Target, the growth inhibitor PemK from Gammaproteobacteria: MVKNRLVVIINGKIDGNACIVVPLSSKCDQNKLQREMHVVIDKSVVENMKYFEQITRWAKADLVQQVSRQRLQRPRTDRGYLNQILPKEIVTKIQLAIIKSINASQLLSTS

Starting nanobody: QLQLVESGGGLVQPGGSLRLSCEASGFTFSTNDMGWYRQAPGKQRELVAFIYSDGSTDYADSVKGRFTISRDNAKNTVYLQMNSLRPEDTAIYYCAKEDIGIYVYNEGGNIYWGKGTPVTVSS

The predicted pose of the binder on its target:
Amino acid sequence: MVKNRLVVIINGKIDGNACIVVPLSSKCDQNKLQREMHVVIDKSVVENMKYFEQITRWAKADLVQQVSRQRLQRPRTDRGYLNQILPKEIVTKIQLAIIKSINASQLLSTS
Amino acid sequence: QLQLVESGGGLVQPGGSLRLSCEASGFTFSTNDMGWYRQAPGKQRELVAFIYSDGSTDYADSVKGRFTISRDNAKNTVYLQMNSLRPEDTAIYYCAKEDIGIYVYNEGGNIYWGKGTPVTVSS
Repeated sequence: MVKNRLVVIINGKIDGNACIVVPLSSKCDQNKLQREMHVVIDKSVVENMKYFEQITRWAKADLVQQVSRQRLQRPRTDRGYLNQILPKEIVTKIQLAIIKSINASQLLSTS
Repeated sequence: QLQLVESGGGLVQPGGSLRLSCEASGFTFSTNDMGWYRQAPGKQRELVAFIYSDGSTDYADSVKGRFTISRDNAKNTVYLQMNSLRPEDTAIYYCAKEDIGIYVYNEGGNIYWGKGTPVTVSS
């Protein structure tokens, strides 16, 4: 079985090798969703990819982690590699979920 | 469709110069950050230079003062001017776009990042 997984790169601008990522899951966790630590990525905003079903997934922001860029590749399609970007609204929700997941919600207060 | 096409590599003597080019298509070039990476035989891929959409730059310590990254938003092109080349600069050079987006993480090992543009500095 191939052990490849989908992730969202949140920051690839650290030192050229380190990337901050959030893993994607096909399994919904209602508790984490209600606590805004997971973010839904509806299948309608994701283009078809080779080797991965076009299904709704959840970004597990509470599992944010550092990985090596050498382990990352853009998803493939039959026509080549896909630039699978996310709508800005979803990216913002993931960033907010990371802030909540590191117990830093107080930093979200603004005038 | 995203496409990044590296060119400009070749064989050069120590102390020489080369200019690498990366033509980009399939995205809004002017609002995206771009980078140059390299991988020597038997070594890990490393960052060489990085240029932000606002024009600011970062360099690996090993190339500071010798390499200059630049961009031409009208031509959708990023450049790497490499001066005072040394044998240790011998590597395959890769252009990359920095995105927030969905990627494949390979649990089984490192992923090969395409062909790049080879640079050989022969002593």

The site centered on the PemK strand containing Arg5, Val7 and Ile9 and the stretch from Arg69 to Arg74. The nanobody's CDR3 paired with both through backbone hydrogen bonds, while its Asp33, Phe50 and Tyr52 gathered around target Lys13. All structures and outcomes here were computed by a prediction model, not measured, and real binding may differ. Each step modified the parent, meaning the best design so far.

Step 1 made I100V and I111T in CDR3. Ile100 had rested on target Ile10 and Val91, and Ile111 had lain along target Arg71 to Gln73, with a backbone bond to Gln70. Computed binding went up, and both substitutions were kept. Val100 touched only Val91, while Thr111 retained the old contacts and added hydrogen bonds to the backbone of target Gln70 and Leu72. Its hydroxyl probably suited that exposed backbone, although the two effects were not separated.

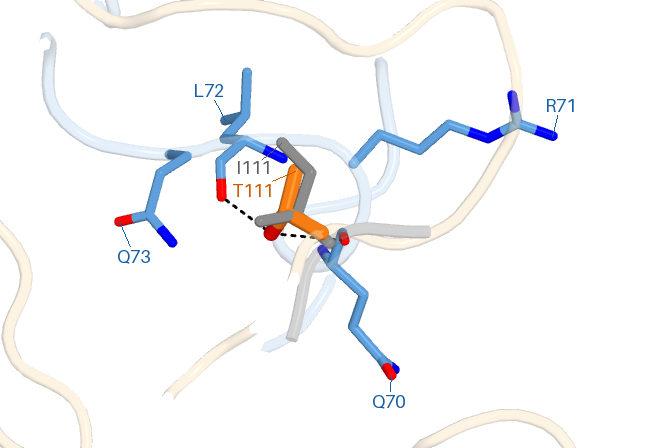
I111T beside target Gln70 to Gln73, with the old side chain gray, the new one orange and target residues blue. Throughout, dashed lines are the polar contacts of just the one model drawn; a bond that most other predictions lack is treated as absent in the text.

Step 2 combined D99E and E107D. Asp99 had touched target Ile85, and Glu107 had contacted target Lys3 and Arg71 and formed a salt bridge with Arg5. The pair was expected to hurt and was dropped. The variant could not be placed reliably on PemK, so it remained a guess that the shorter aspartate reached Arg5 less well.

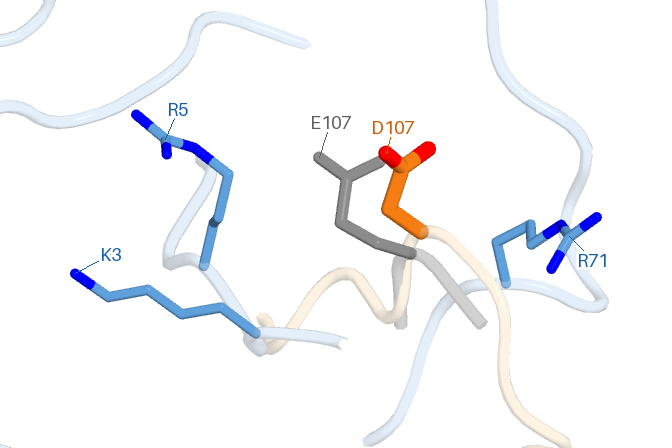
E107D with target Lys3, Arg5 and Arg71.

Step 3 tried Y103G and N110D. Tyr103 had paired with the backbone of target Val7, covered Ile9 and Leu72 to Arg74, and hydrogen-bonded to Arg74. Asn110 had touched target Gln70. The change was predicted to destabilize the complex greatly and was discarded. No dependable binding geometry emerged. Losing a well-packed ring and loosening the paired backbone was a plausible cause, though Asp110 may have contributed.

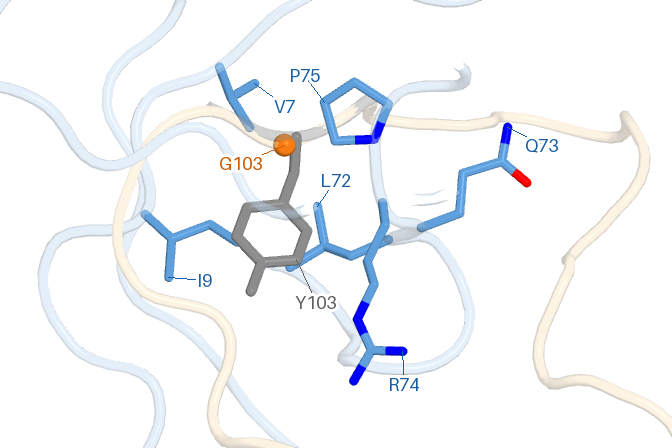
Y103G among target Val7, Ile9 and Leu72 to Pro75.

Step 4 introduced V100G and N106Q. Val100 had leaned on target Val91, and Asn106 had bonded through its backbone to target Arg71. This was computed to be favorable and became the parent. Gly100 formed backbone hydrogen bonds with target Ile9 and Leu86, and Gln106 stayed paired with Arg71. Removing the branched side chain may have let the loop settle closer, but contacts also shifted elsewhere, and neither substitution was tested alone.

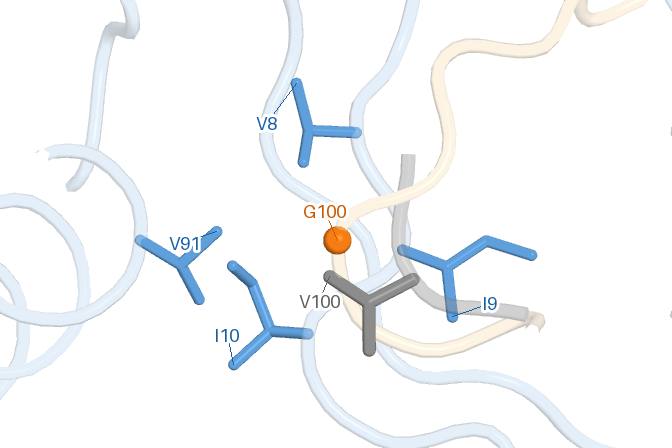
V100G near target Val8, Ile9, Ile10 and Val91.

Step 5 paired D99R with T111D. Asp99 by then had a salt bridge to target Lys13 and a hydrogen bond to the Gly12 backbone. Thr111 had bonded to the backbone of target Gln70 and lain against Arg71 to Gln73. Computed binding went down, so the parent stood. Arg99 touched only target Val91, and Asp111 only Gln70. The lost polar bonds at either position could have accounted for the decline.

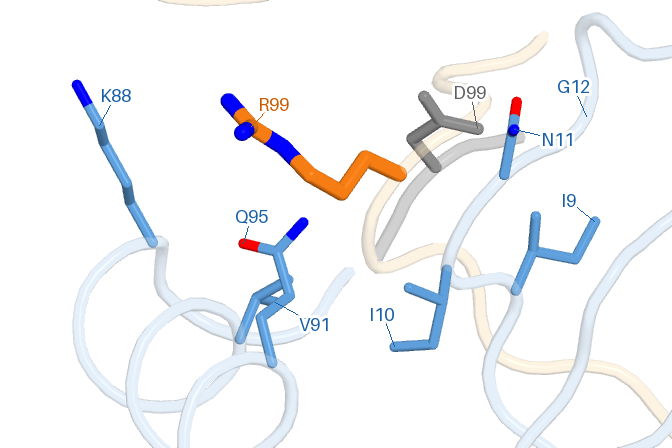
D99R with target Ile9 to Gly12, Lys88, Val91 and Gln95.

Step 6 made G100F and Y112Q. Gly100 had held its backbone bonds to target Ile9 and Leu86, while Tyr112 had made backbone bonds to target Gln73 and Arg74 and rested on Tyr81. The pair was computed to be strongly unfavorable and was set aside. Phe100 kept its bonds and added contact with target Ile10, Val91 and Gln95, but Gln112 retained only Tyr81. The extra packing apparently could not offset lost pairing at 112 or possible crowding at 100.

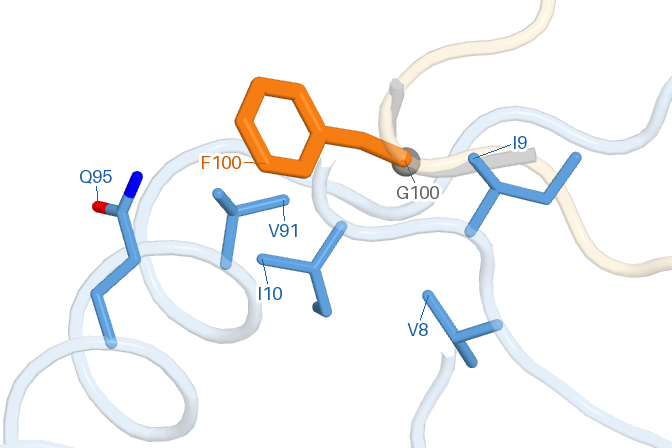
G100F against target Val8 to Ile10, Val91 and Gln95.

Step 7 tested Y52Q in CDR2 with D99N. Tyr52 had lain against target Lys13, and Asp99 had engaged Gly12 and Lys13. Computed binding was essentially unchanged, and the parent was retained. Gln52 only grazed Lys13, and Asn99 moved onto target Ile10. A new backbone bond from binder Glu98 to target Gly12 may have helped compensate for the lost salt bridge.

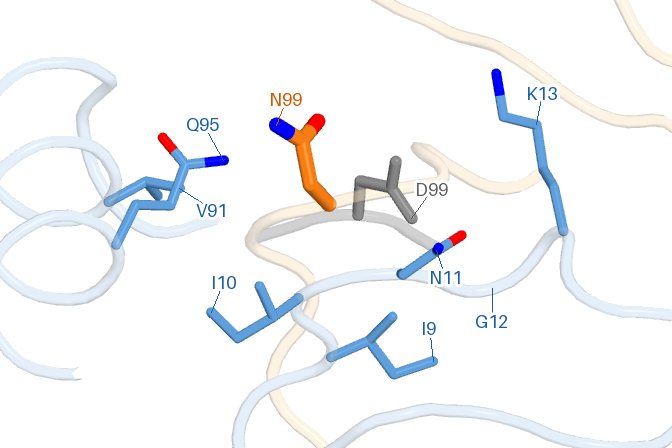
D99N beside target Ile9 to Lys13, Val91 and Gln95.

Step 8 was Y112H alone, replacing the tyrosine that sat on target Tyr81 and bonded to Gln73 and Arg74. It was expected neither to help nor to hurt, and was not adopted. His112 preserved those contacts and added packing against Gln73, suggesting that either ring could support the backbone pairing.

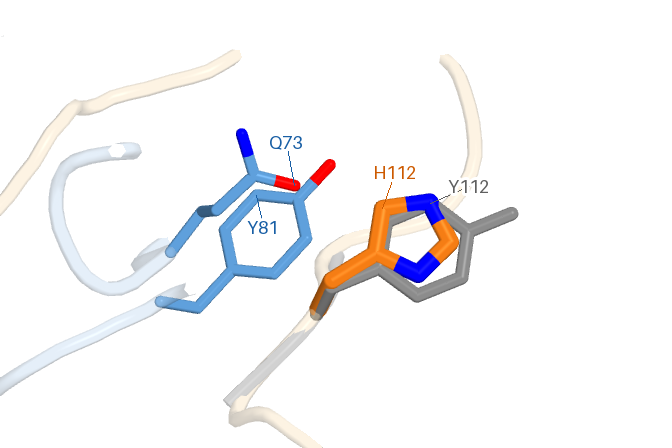
Y112H with target Gln73 and Tyr81.

Step 9 made the single substitution Y52E, where the tyrosine had touched target Lys13. This was predicted to stabilize the complex substantially and was carried forward. Glu52 kept the contact and added a salt bridge to Lys13. Elsewhere, binder Leu4 and Phe27 reached target Ile85, while binder Lys97 and Glu98 lost some contacts. Since the similarly sized but neutral glutamine had brought no gain in step 7, the negative charge was the likely cause.

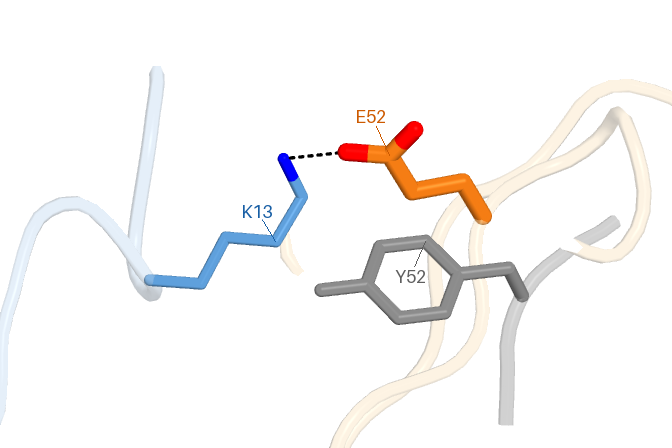
Y52E next to target Lys13.

Step 10 tried D99L. In this parent, Asp99 had lain against target Ile10 and Val91. Computed binding went down sharply, and the aspartate stayed. Leu99 merely brushed target Ile9, binder Leu4 and Phe27 left target Ile85, and binder Glu6 lost its salt bridge to target Arg74. Despite its hydrophobic neighbors, position 99 seemed to prefer an acidic or small polar side chain.

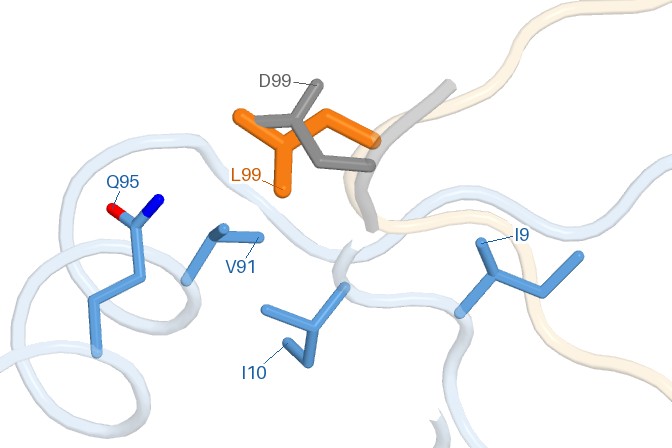
D99L near target Ile9, Ile10, Val91 and Gln95.

Step 11 restored two starting residues with Q106N and T111I. Gln106 had touched target Asn4, paired with Arg71 and hydrogen-bonded to Gln73, while Thr111 had bonded to the backbone of target Gln70 and Leu72. The reversal was expected to hurt considerably and was rejected. Asn106 lost the Gln73 bond, and Ile111 only packed against Arg71 and Gln73. The reach of the glutamine and the hydroxyl of the threonine may both have mattered.

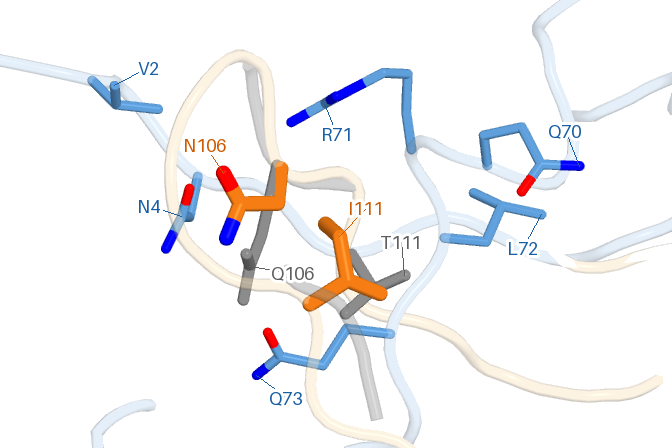
T111I and Q106N with target Val2, Asn4 and Gln70 to Gln73.

Step 12 combined F29V in CDR1 with D99E. Phe29 had made no lasting contact with PemK, and Asp99 had touched target Ile10 and Val91. Together they were expected to help, and both entered the parent. Val29 likewise had no steady partner, and Glu99 kept the same neighbors, so the contacts did not explain the gain. D99E had also appeared in step 2, where E107D or the different parent may have made the difference.

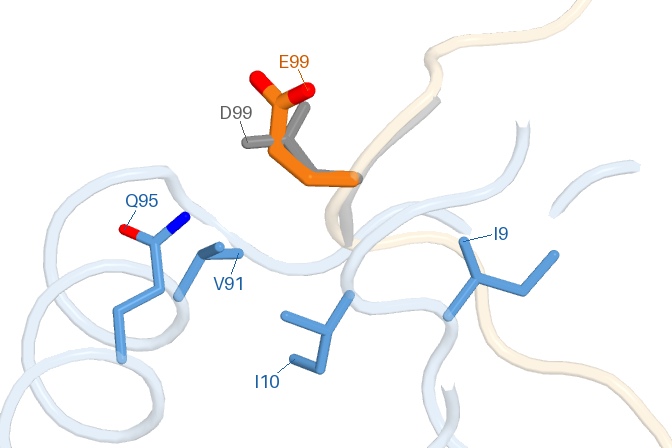
D99E beside target Ile9, Ile10, Val91 and Gln95.

Step 13 made T111L alone, at the threonine bonded to the backbone of target Gln70 and Leu72. It was computed to be highly unfavorable and was not kept. Leu111 touched Gln70 and Arg71 without hydrogen bonding, and binder Gly109 and Tyr112 lost backbone bonds to target Arg71 and Gln73, respectively. With the isoleucine and aspartate variants, this pointed to a need for a small hydrogen bond donor.

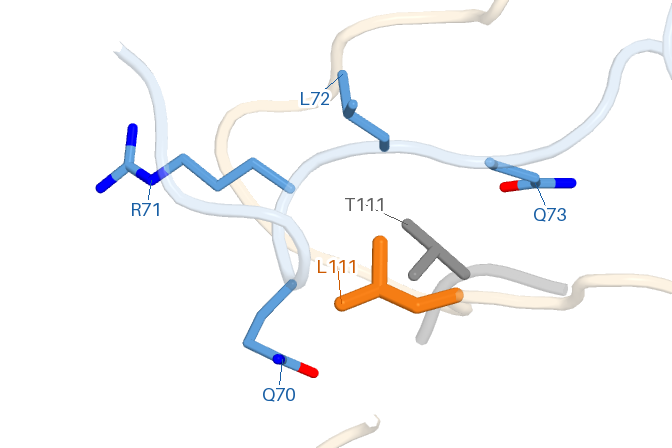
T111L along target Gln70 to Gln73.

Step 14 introduced I102N and G108W. Ile102 had nestled against target Val46 and Leu86 and paired with the Gln84 backbone, whereas Gly108 had scarcely reached target Arg71. Computed binding went far down, leaving the parent in place. The variant had no trustworthy placement. An amide in a hydrophobic pocket, or a bulky ring replacing a flexible glycine, could have been responsible.

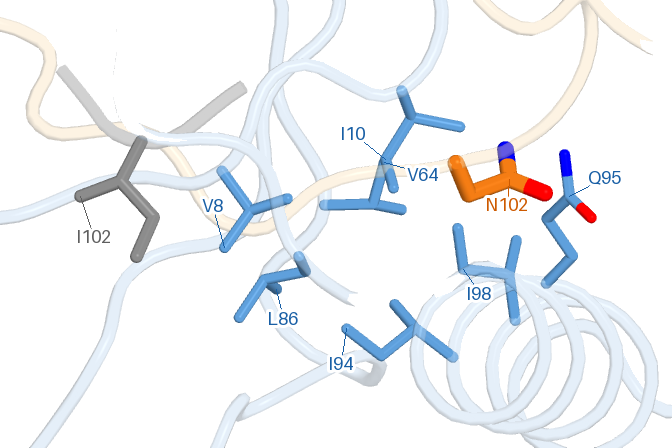
I102N, laid onto the parent's pose, among target Val8, Ile10, Val64, Leu86, Ile94 and Ile98.

Step 15 tested F27Y and G109L. Phe27 had rested on target Ile85, and the Gly109 backbone had bonded to target Arg71. The pair was predicted to destabilize the complex markedly and was dropped. Tyr27 made no steady contact, and Leu109 traded the hydrogen bond for packing against target Gln70 and Arg71. Contacts also changed around target Lys13 and Lys88, suggesting that the whole nanobody had shifted.

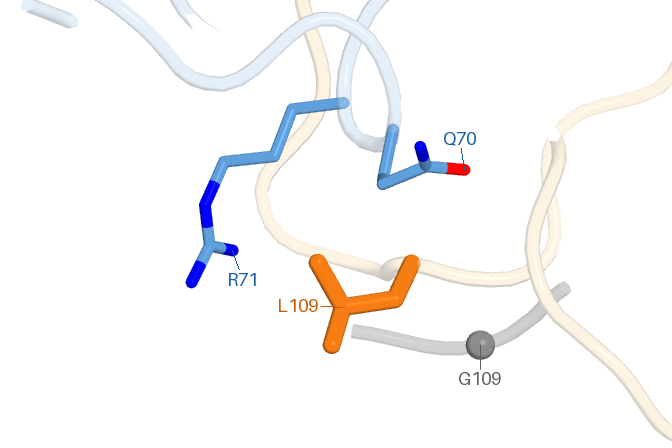
G109L with target Gln70 and Arg71, the parent laid onto the variant's pose.

Step 16 made F50I and I102W. Phe50 had flanked target Lys13, and Ile102 had contacted target Val46, Gln84 and Leu86. These substitutions were expected to hurt greatly, and neither was kept. Ile50 lost touch with Lys13, and binder Glu52 no longer packed against it. Trp102 reached target Leu6 and Leu24 as well but gave up the Gln84 backbone bond. An oversized pocket residue or a less enclosed lysine could explain the result.

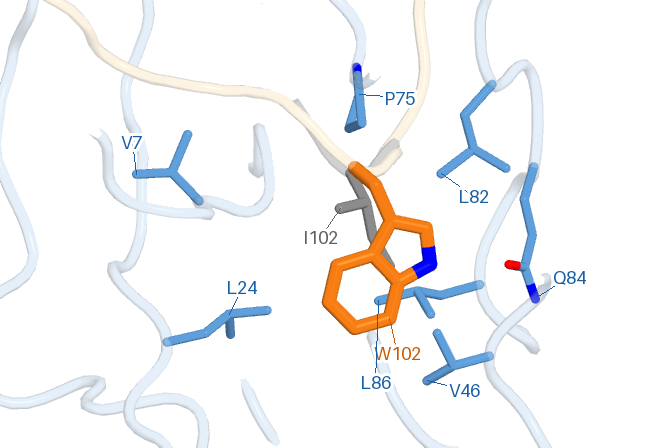
I102W among target Val7, Leu24, Val46, Pro75, Gln84 and Leu86.

The best design came from step 12 and carried F29V, Y52E, D99E, I100G, N106Q and I111T. Its computed binding was far above that of the starting nanobody.

Final sequence: QLQLVESGGGLVQPGGSLRLSCEASGFTVSTNDMGWYRQAPGKQRELVAFIESDGSTDYADSVKGRFTISRDNAKNTVYLQMNSLRPEDTAIYYCAKEEGGIYVYQEGGNTYWGKGTPVTVSS

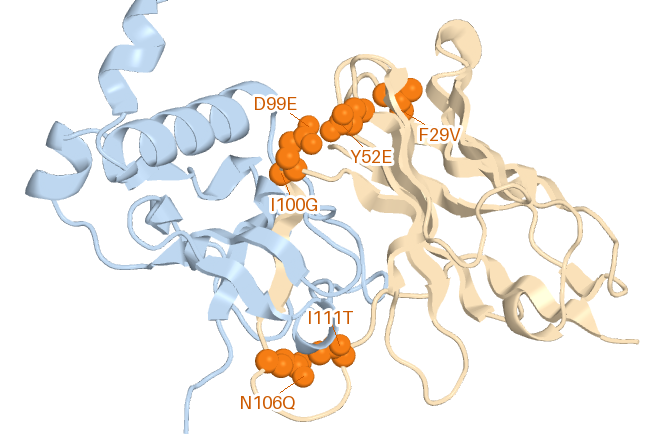
The final complex, with PemK pale blue, the nanobody pale orange and side chains that differ from the start as orange spheres.

Overall, the predictions favored a CDR3 whose backbone paired closely with PemK along Arg5 to Ile9, Gln70 to Arg74, and Gln84 to Leu86. The clearest preferences in the binder were glutamate at 52, joining Asp33 and Phe50 around target Lys13, threonine at 111 to bond to the target backbone, and an acid rather than leucine at 99. Tyrosine and histidine served about equally at 112. Paired substitutions gave less certain support to glycine at 100, 108 and 109, a medium-sized hydrophobic residue at 102, tyrosine at 103, glutamine at 106, glutamate at 107 and phenylalanine at 27 and 50. The predictions disfavored variants that stripped the hydrophobic side chains at 102 or 103, and those that added bulk at the cost of backbone hydrogen bonds, even when the larger residue touched more of the target.